The surface this nanobody covers on NADH dehydrogenase [ubiquinone] 1 alpha subcomplex assembly factor 3 has three main parts: an N-terminal loop, a patch of strands and a helical face. Every structure and outcome here is computed, so a change in binding is a prediction rather than a measurement.

Target: MDMLGQTPAPSTSVDICSSDGFKLNSGVSIYDGNGVLLVGGEAFAWQPWGPELRLVNAKGQWEVSEEAFAVLDLLWPRPDLLILGLGPEMRPLSPAMRRYLGSLGLRVEVLDTRNAASQFNMLATERGVDEVAAALIPIGWREGIGANYD

Starting binder: QVQLVESGGGMVQPGGSLRLSCAASGFKFSDAIMSWVRRAPGKGPEWVSTIGPSGGTISYADSVKGRFTISRDNAKNTLYLQMNSLKPEDTALYYCTALERPPEGPGNLLYLYWGQGTQVTVSS

Predicted complex (target, then binder):
Amino acid sequence: MDMLGQTPAPSTSVDICSSDGFKLNSGVSIYDGNGVLLVGGEAFAWQPWGPELRLVNAKGQWEVSEEAFAVLDLLWPRPDLLILGLGPEMRPLSPAMRRYLGSLGLRVEVLDTRNAASQFNMLATERGVDEVAAALIPIGWREGIGANYD
Amino acid sequence: QVQLVESGGGMVQPGGSLRLSCAASGFKFSDAIMSWVRRAPGKGPEWVSTIGPSGGTISYADSVKGRFTISRDNAKNTLYLQMNSLKPEDTALYYCTALERPPEGPGNLLYLYWGQGTQVTVSS
Repeated sequence: MDMLGQTPAPSTSVDICSSDGFKLNSGVSIYDGNGVLLVGGEAFAWQPWGPELRLVNAKGQWEVSEEAFAVLDLLWPRPDLLILGLGPEMRPLSPAMRRYLGSLGLRVEVLDTRNAASQFNMLATERGVDEVAAALIPIGWREGIGANYD
Repeated sequence: QVQLVESGGGMVQPGGSLRLSCAASGFKFSDAIMSWVRRAPGKGPEWVSTIGPSGGTISYADSVKGRFTISRDNAKNTLYLQMNSLKPEDTALYYCTALERPPEGPGNLLYLYWGQGTQVTVSS
């Protein structure tokens, strides 16, 4: 069910990963340090780091609030696969985060953001944006600082 | 600044009723998709119900169909959830959420906003 009203061009690929955001094929341009969640051809502002600008726990593992993924429960159809781009580099997920993501009933592929965007582009083309989603942190992300530091 | 403020929670016995309200400000309420989401103790968020901007499109989780009614009053910027025939498994913190496309944001980017929640407790 699509309750989002009128959507212009769909967001089906990431054209550019920049230090402070993204450019999407739909014309969406993010340049304020926001991440992006791509679901069903829609692009959502994504700020999983919260006000403290933290994505990484004390053990160096990627871990964010479960509410960061709540949009996946609000929209139908739910994708079969989520591609998660962690920013400039890959990190292990915390055990709690891995368990939570596993409980969502979809597969999760974890990559650095450049590789995640590339894989999303290929898989969205092959399988359609109803079956694959992406959640991406800007490649310029710096823990405690964010990605919009000009 | 976007605000979503829930109210109307409380304690009720099984079979009872409650009506939740969510007062919204800081965005164009009449353009937003509004939802209720709940979080039971020790569990992740669970979607309850969604209502479209005009109130013409409504959906419910199977667990609440026939017992809960979502509604909105766009003149008052208020979202409602009427909960009847309450069961112990309905015990949760209930959140109001809004999904909108602000006119001044990066081209057609969607934003999801959350309230602070109101507690509903169903026990005898």

Numbering runs sequentially along each chain, without an antibody scheme. At the start, binder Ile33 in CDR1 and Thr50 and Thr57 in CDR2 gather around target Met3. In CDR3, Leu109 and Leu110 lie against the strands, while Leu112 and framework residues Arg39, Trp47 and Trp114 meet the helical face. Each step is compared with the parent sequence, meaning the best design up to that point.

Applied to the starting binder, I33L, T57E, L110Y and Y111V are predicted to be roughly binding-neutral. Binder positions 33 and 57 keep their contacts with the N-terminal loop. Tyr110, like the leucine, rests against target Leu4, Glu42 and Phe44 and forms backbone hydrogen bonds with Ala43 and Ala45. The smaller Val111 only grazes target Ala45, while Leu109 gains target Val28. The interface changes little, and the parent sequence stays.

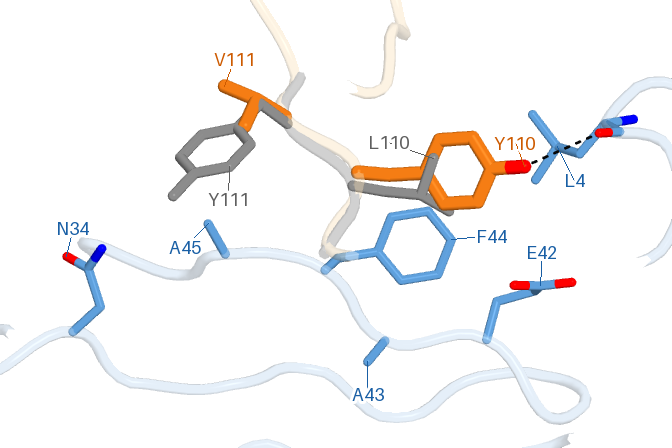
L110Y and Y111V near target Leu4 and Glu42 to Ala45, with old side chains gray, new ones orange and target residues blue. The close-ups each come from a single predicted structure, whose polar contacts are dashed; the text goes by what most predictions agree on, which may be fewer bonds.

The next step concerns N108R and L110Y: predicted binding improves. Binder Asn108 lies against target Pro8, whereas Arg108 only brushes Pro8, Val28 and Ala43. Tyr110 keeps the leucine's partners. These contacts do not explain the gain, and neither substitution can be credited alone. Both are carried forward.

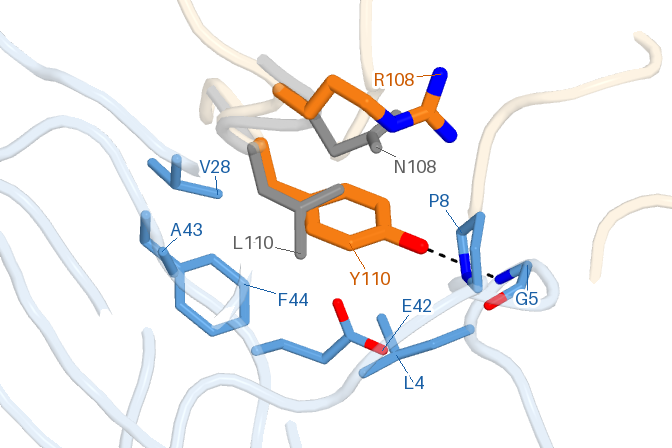
N108R and L110Y among target Leu4, Pro8, Val28, Glu42 and Phe44.

Computed affinity following L99W and R101K turns out lower. The pose shifts, and binder Trp99 adds target Met3, Val71 and Leu74 to the leucine's Phe44 and Leu75. Lys101, however, loses the arginine's salt bridge to target Glu42 and its hydrogen bonds to Thr7 and the Gln6 backbone. Positive charge alone may not replace arginine's spread of hydrogen-bond donors, or the bulky tryptophan may displace the loop. Neither is kept.

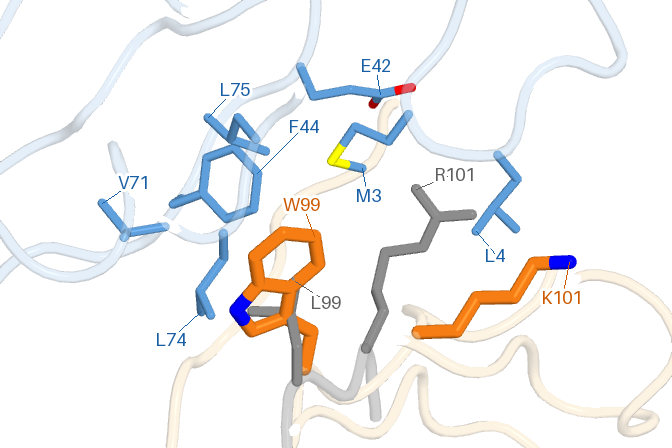
L99W and R101K with target Met3, Glu42, Phe44, Val71, Leu74 and Leu75.

In this binder, T50D, L99F, R101Q and L112F reduce predicted binding. Asp50 loses the threonine's contact with target Met3, and Gln101 holds none of the arginine's polar contacts. Phe99 retains target Phe44 but not Leu75, and Phe112 retains Val71 and Leu74. A shifted pose brings binder Val37 and Trp114 onto target Leu74, apparently without making up for the losses. The parent sequence stands.

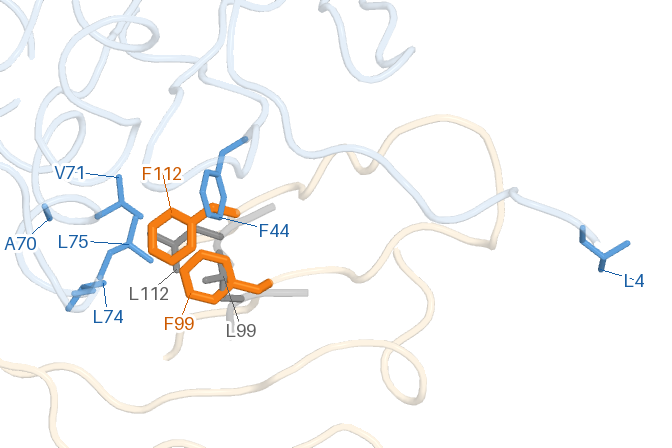
L99F and L112F beside target Phe44, Val71, Leu74 and Leu75.

If I33L, G52N, Y110W and Y111Q are made, binding is expected to improve. Binder Trp110 keeps the tyrosine's contacts and adds a hydrogen bond to target Glu42, plausibly through its ring NH. Gln111 trades packing against target Ala45 for a hydrogen bond to Gln47. Contacts at binder positions 33 and 52 are unchanged, so the new bonds are a likely, though not isolated, explanation. All four substitutions enter the parent sequence.

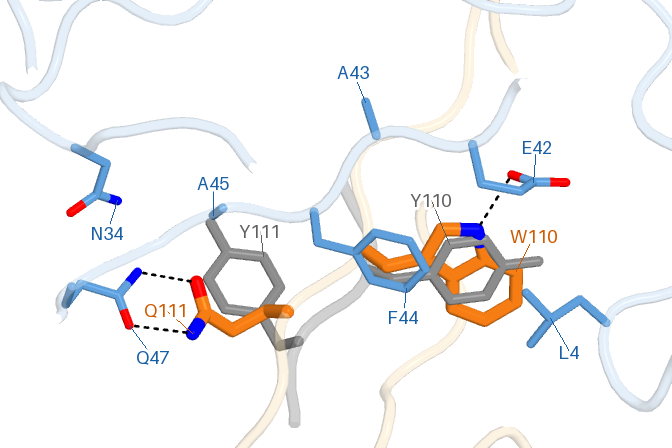
Y110W and Y111Q with target Leu4, Glu42, Phe44, Ala45 and Gln47.

Applied to the parent sequence, N52F and W110M strongly disfavor predicted binding. The variant cannot be placed reliably on the target, so its contacts are unknown. Methionine lacks the broad ring of binder Trp110 and its donor for target Glu42, while Phe52 adds bulk where asparagine only skims target Met3. Either could be responsible, and both are dropped.

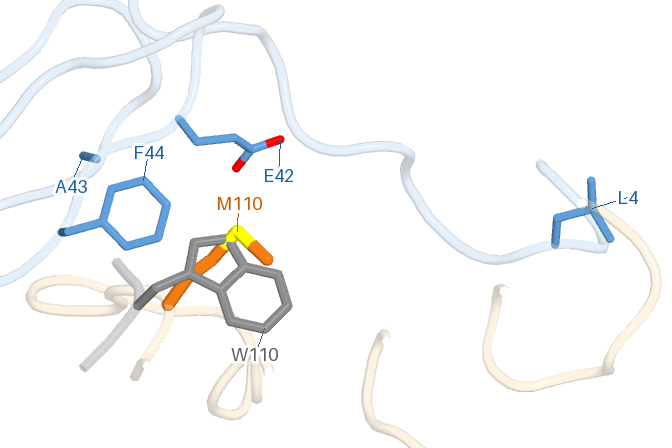
W110M with target Leu4, Glu42, Ala43 and Phe44.

The substitutions in this step are I58F and L109V: modelled binding worsens greatly. Binder position 58 remains at the fringe of target Met3. The shorter Val109 keeps target Ile30 and Ala43 to Ala45 but loses Val28, suggesting that leucine's reach matters. The salt bridge to target Glu42 also passes from binder Arg108, which holds it in the current parent, to Arg101. The pair is set aside.

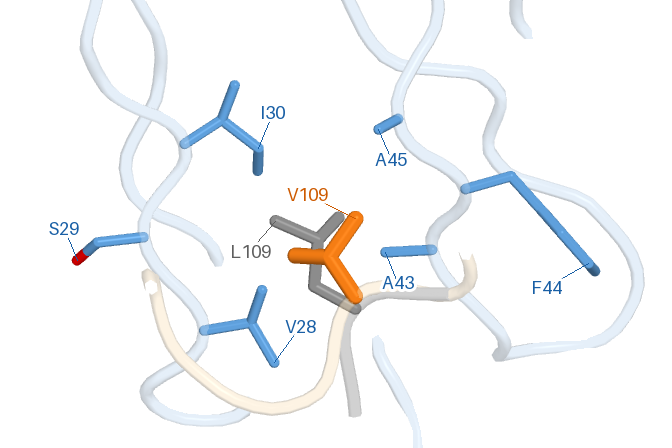
L109V against target Val28, Ile30 and Ala43 to Ala45.

Predicted affinity following P106N and L112P turns out far lower. Binder position 106 makes only glancing contacts before and after. Pro112 sits against target Ala45 instead of the leucine's Leu74, and binder Trp110 stops packing against target Glu42. Proline restricts the backbone and offers less side chain, so it may both distort CDR3 and release the helix, although removing Pro106 could also alter the loop. Neither substitution is retained.

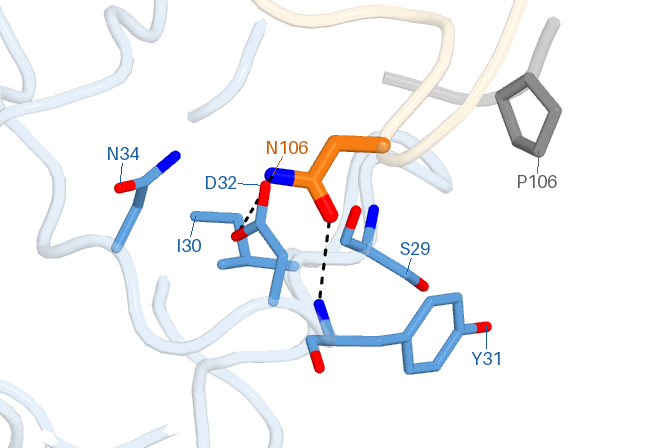
P106N near target Ser29, Tyr31 and Asp32, with the old binder overlaid on the new pose.

In this binder, N52P and G107S reduce computed binding. Pro52, like the asparagine, hardly meets target Met3. Binder Gly107 forms a backbone hydrogen bond with target Ser26, which Ser107 gives up for faint contact with Val28 and Ser29. Binder Thr57 also loses target Met3. Glycine may allow a backbone shape that serine adopts less readily. The parent sequence is unchanged.

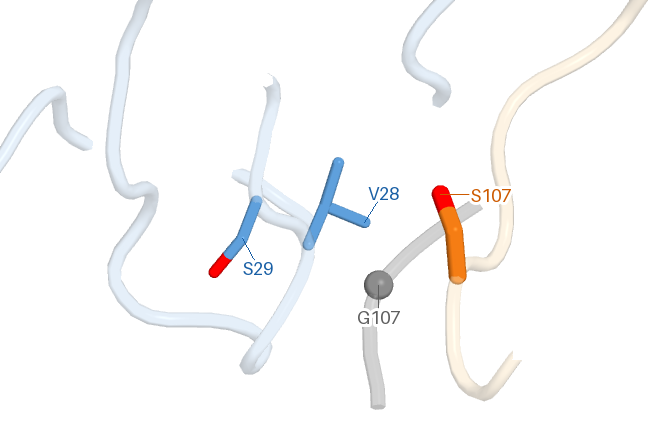
G107S near target Val28 and Ser29, with the old binder overlaid on the new pose.

If T57H and R108Y are made, binding is expected to be severely compromised. Binder His57 still lies against target Met3. Tyr108 keeps contact with target Thr7 and adds Pro8, but its neutral ring cannot reproduce the arginine's salt bridge to Glu42. That lost charge pairing is the likeliest cause, and the pair is not carried forward.

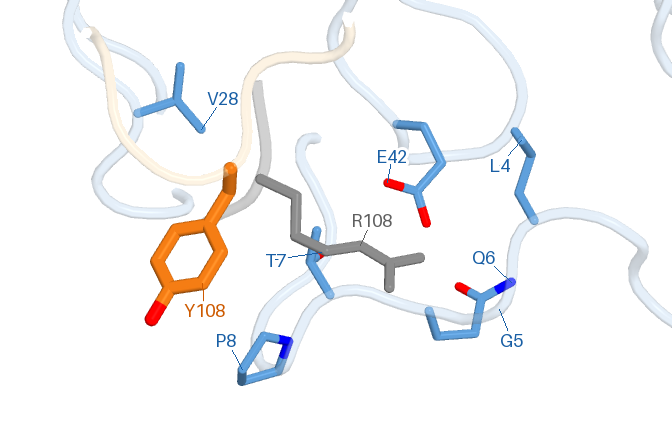
R108Y with target Leu4 to Pro8, Val28 and Glu42.

Applied to the parent sequence, L33I and S35F favor predicted binding. Binder position 33 returns to isoleucine and still covers target Met3 and Leu4. Where the small, polar Ser35 scarcely reaches target Leu74, Phe35 packs against it, plausibly burying more of this hydrophobic spot on the helix. Both substitutions join the parent sequence.

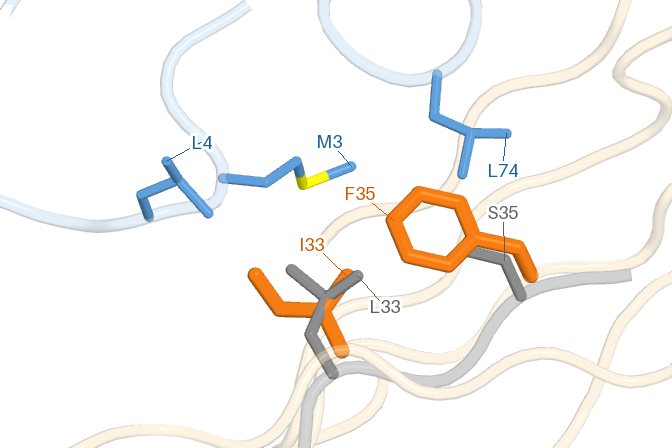
L33I and S35F with target Met3, Leu4 and Leu74.

This step concerns I33L and L112D: predicted binding worsens sharply. No dependable pose emerges. In the parent, binder Ile33 covers target Met3 and Leu4, and Leu112 covers Val71 and Leu74. Leucine at 33 is tolerated in earlier designs, so suspicion falls on Asp112, whose charge would be costly to bury against a hydrophobic surface. Both are discarded.

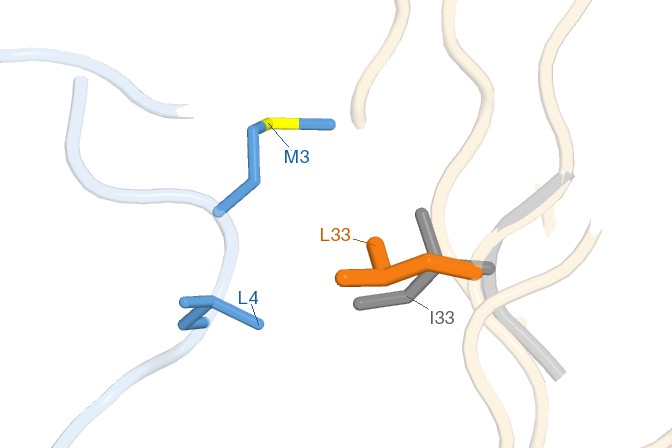
I33L beside target Met3 and Leu4.

Modelled affinity following F35V, I58F, R108Y and L109Y turns out much lower. Binder Val35 largely loses target Leu74, and position 58 stays marginal. Tyr108 forfeits the salt bridge to target Glu42 and hydrogen bonds to Thr7 and the backbones of Leu4 and Gln6. Tyr109 loses target Phe44, and Trp110 no longer packs against Glu42. Binder Pro106 gains packing and a backbone hydrogen bond with target Ser29, seemingly too little compensation. The parent sequence stays.

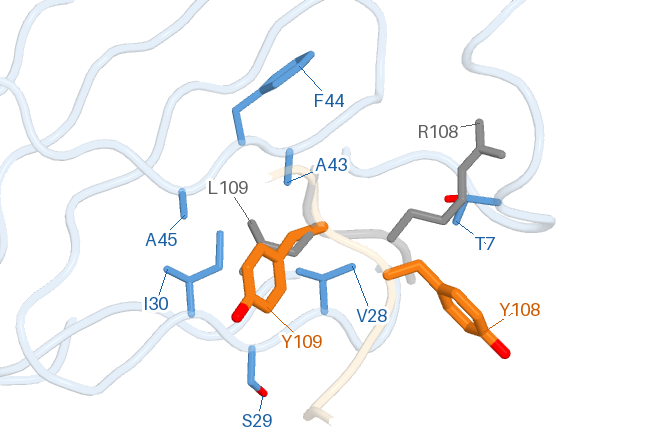
R108Y and L109Y among target Thr7, Val28, Ile30 and Ala43 to Ala45.

In this binder, F35S and W110Y reduce predicted binding. Both restore earlier residues. Ser35 gives up close contact with target Leu74, while Tyr110 preserves the backbone pairing but loses target Leu4 and the hydrogen bond to Glu42. This fits the idea that the larger side chains help, without separating their shares. The parent keeps Phe35 and Trp110.

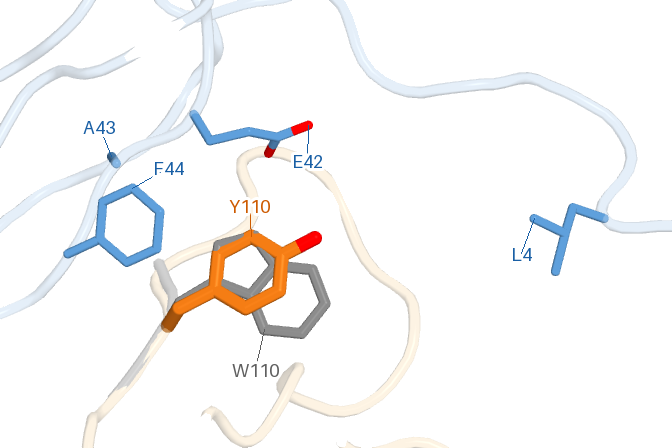
W110Y against target Leu4, Glu42, Ala43 and Phe44.

If I33F, F35W, W110F and Q111V are made, binding is expected to be badly compromised. The placement is too uncertain to read contacts from. Binder Phe110 and Val111 lack the side-chain groups that hydrogen-bond to target Glu42 and Gln47, and the larger residues at 33 and 35 might crowd target Met3, Leu4 and Leu74. None is adopted.

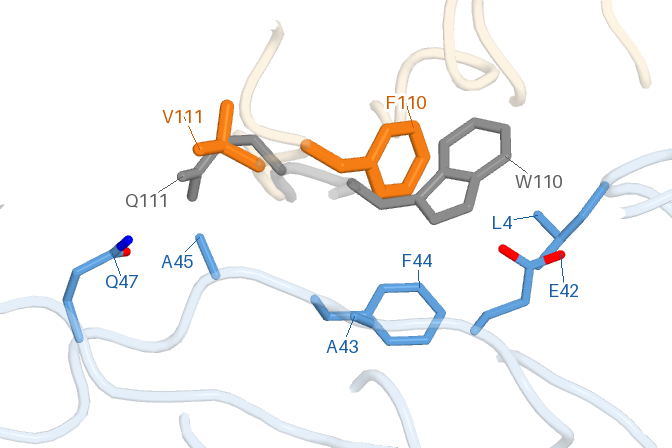
W110F and Q111V near target Leu4, Glu42, Phe44 and Gln47, with the variant overlaid on the earlier design's pose.

Applied to the parent sequence, L109H and Q111G strongly disfavor computed binding. Again there is no trustworthy pose. Histidine would bring a polar ring to where binder Leu109 nestles among target Val28, Ile30 and Ala43 to Ala45. Glycine removes the side chain that bonds to target Gln47 and may loosen CDR3. The parent sequence is retained.

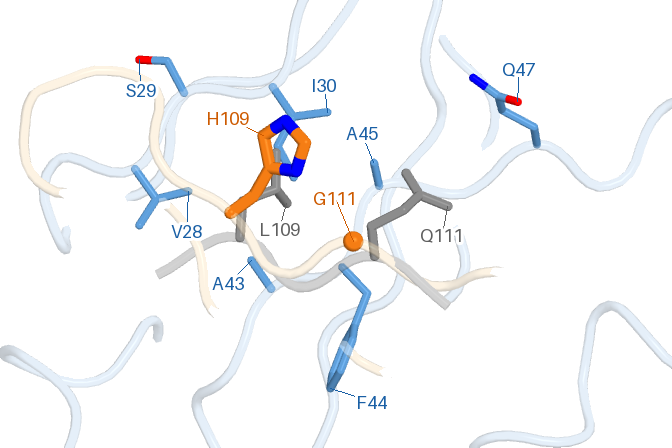
L109H and Q111G with target Val28, Ile30, Phe44, Ala45 and Gln47.

The best design of the series is the one formed at the L33I and S35F step. It differs from the start by S35F, G52N, N108R, L110W and Y111Q. Its predicted binding is far better than the start's, with moderate confidence in the modelled interface.

Final binder: QVQLVESGGGMVQPGGSLRLSCAASGFKFSDAIMFWVRRAPGKGPEWVSTINPSGGTISYADSVKGRFTISRDNAKNTLYLQMNSLKPEDTALYYCTALERPPEGPGRLWQLYWGQGTQVTVSS

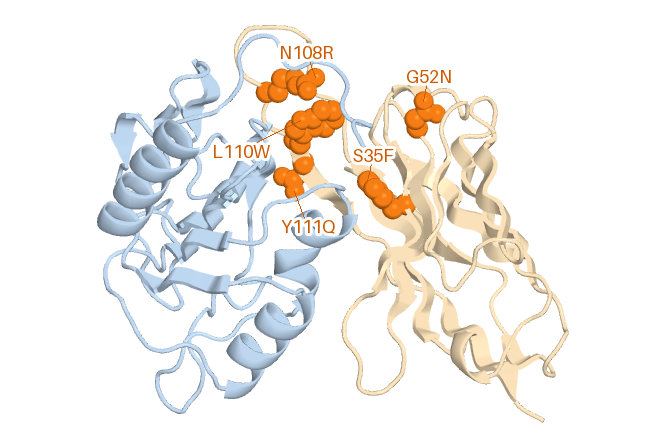
The final complex, with the target pale blue, the binder pale orange and side chains that differ from the start as orange spheres.

The predictions favor a binder whose CDR3 pairs its backbone with target Ala43 and Ala45 and carries much of the interface. Within that loop they favor glycine at 107 for the backbone bond to target Ser26, arginine at 108 to link Glu42 with the N-terminal loop, and leucine at 109 to fill the hydrophobic strand patch. Tryptophan at 110 combines broad packing with a hydrogen bond to target Glu42, and glutamine at 111 reaches Gln47. Around this core, binder Phe35 and Leu112 supply hydrophobic cover for the helix at target Leu74, Leu99 for Phe44, and Ile33 for Met3 and Leu4.

The predictions disfavor removing the arginine that engages target Glu42, putting charge or proline at binder position 112, replacing Leu109 with a shorter or aromatic residue, and giving up Trp110. Because every step changes several residues at once, these preferences are inferences, best supported where different variants point the same way.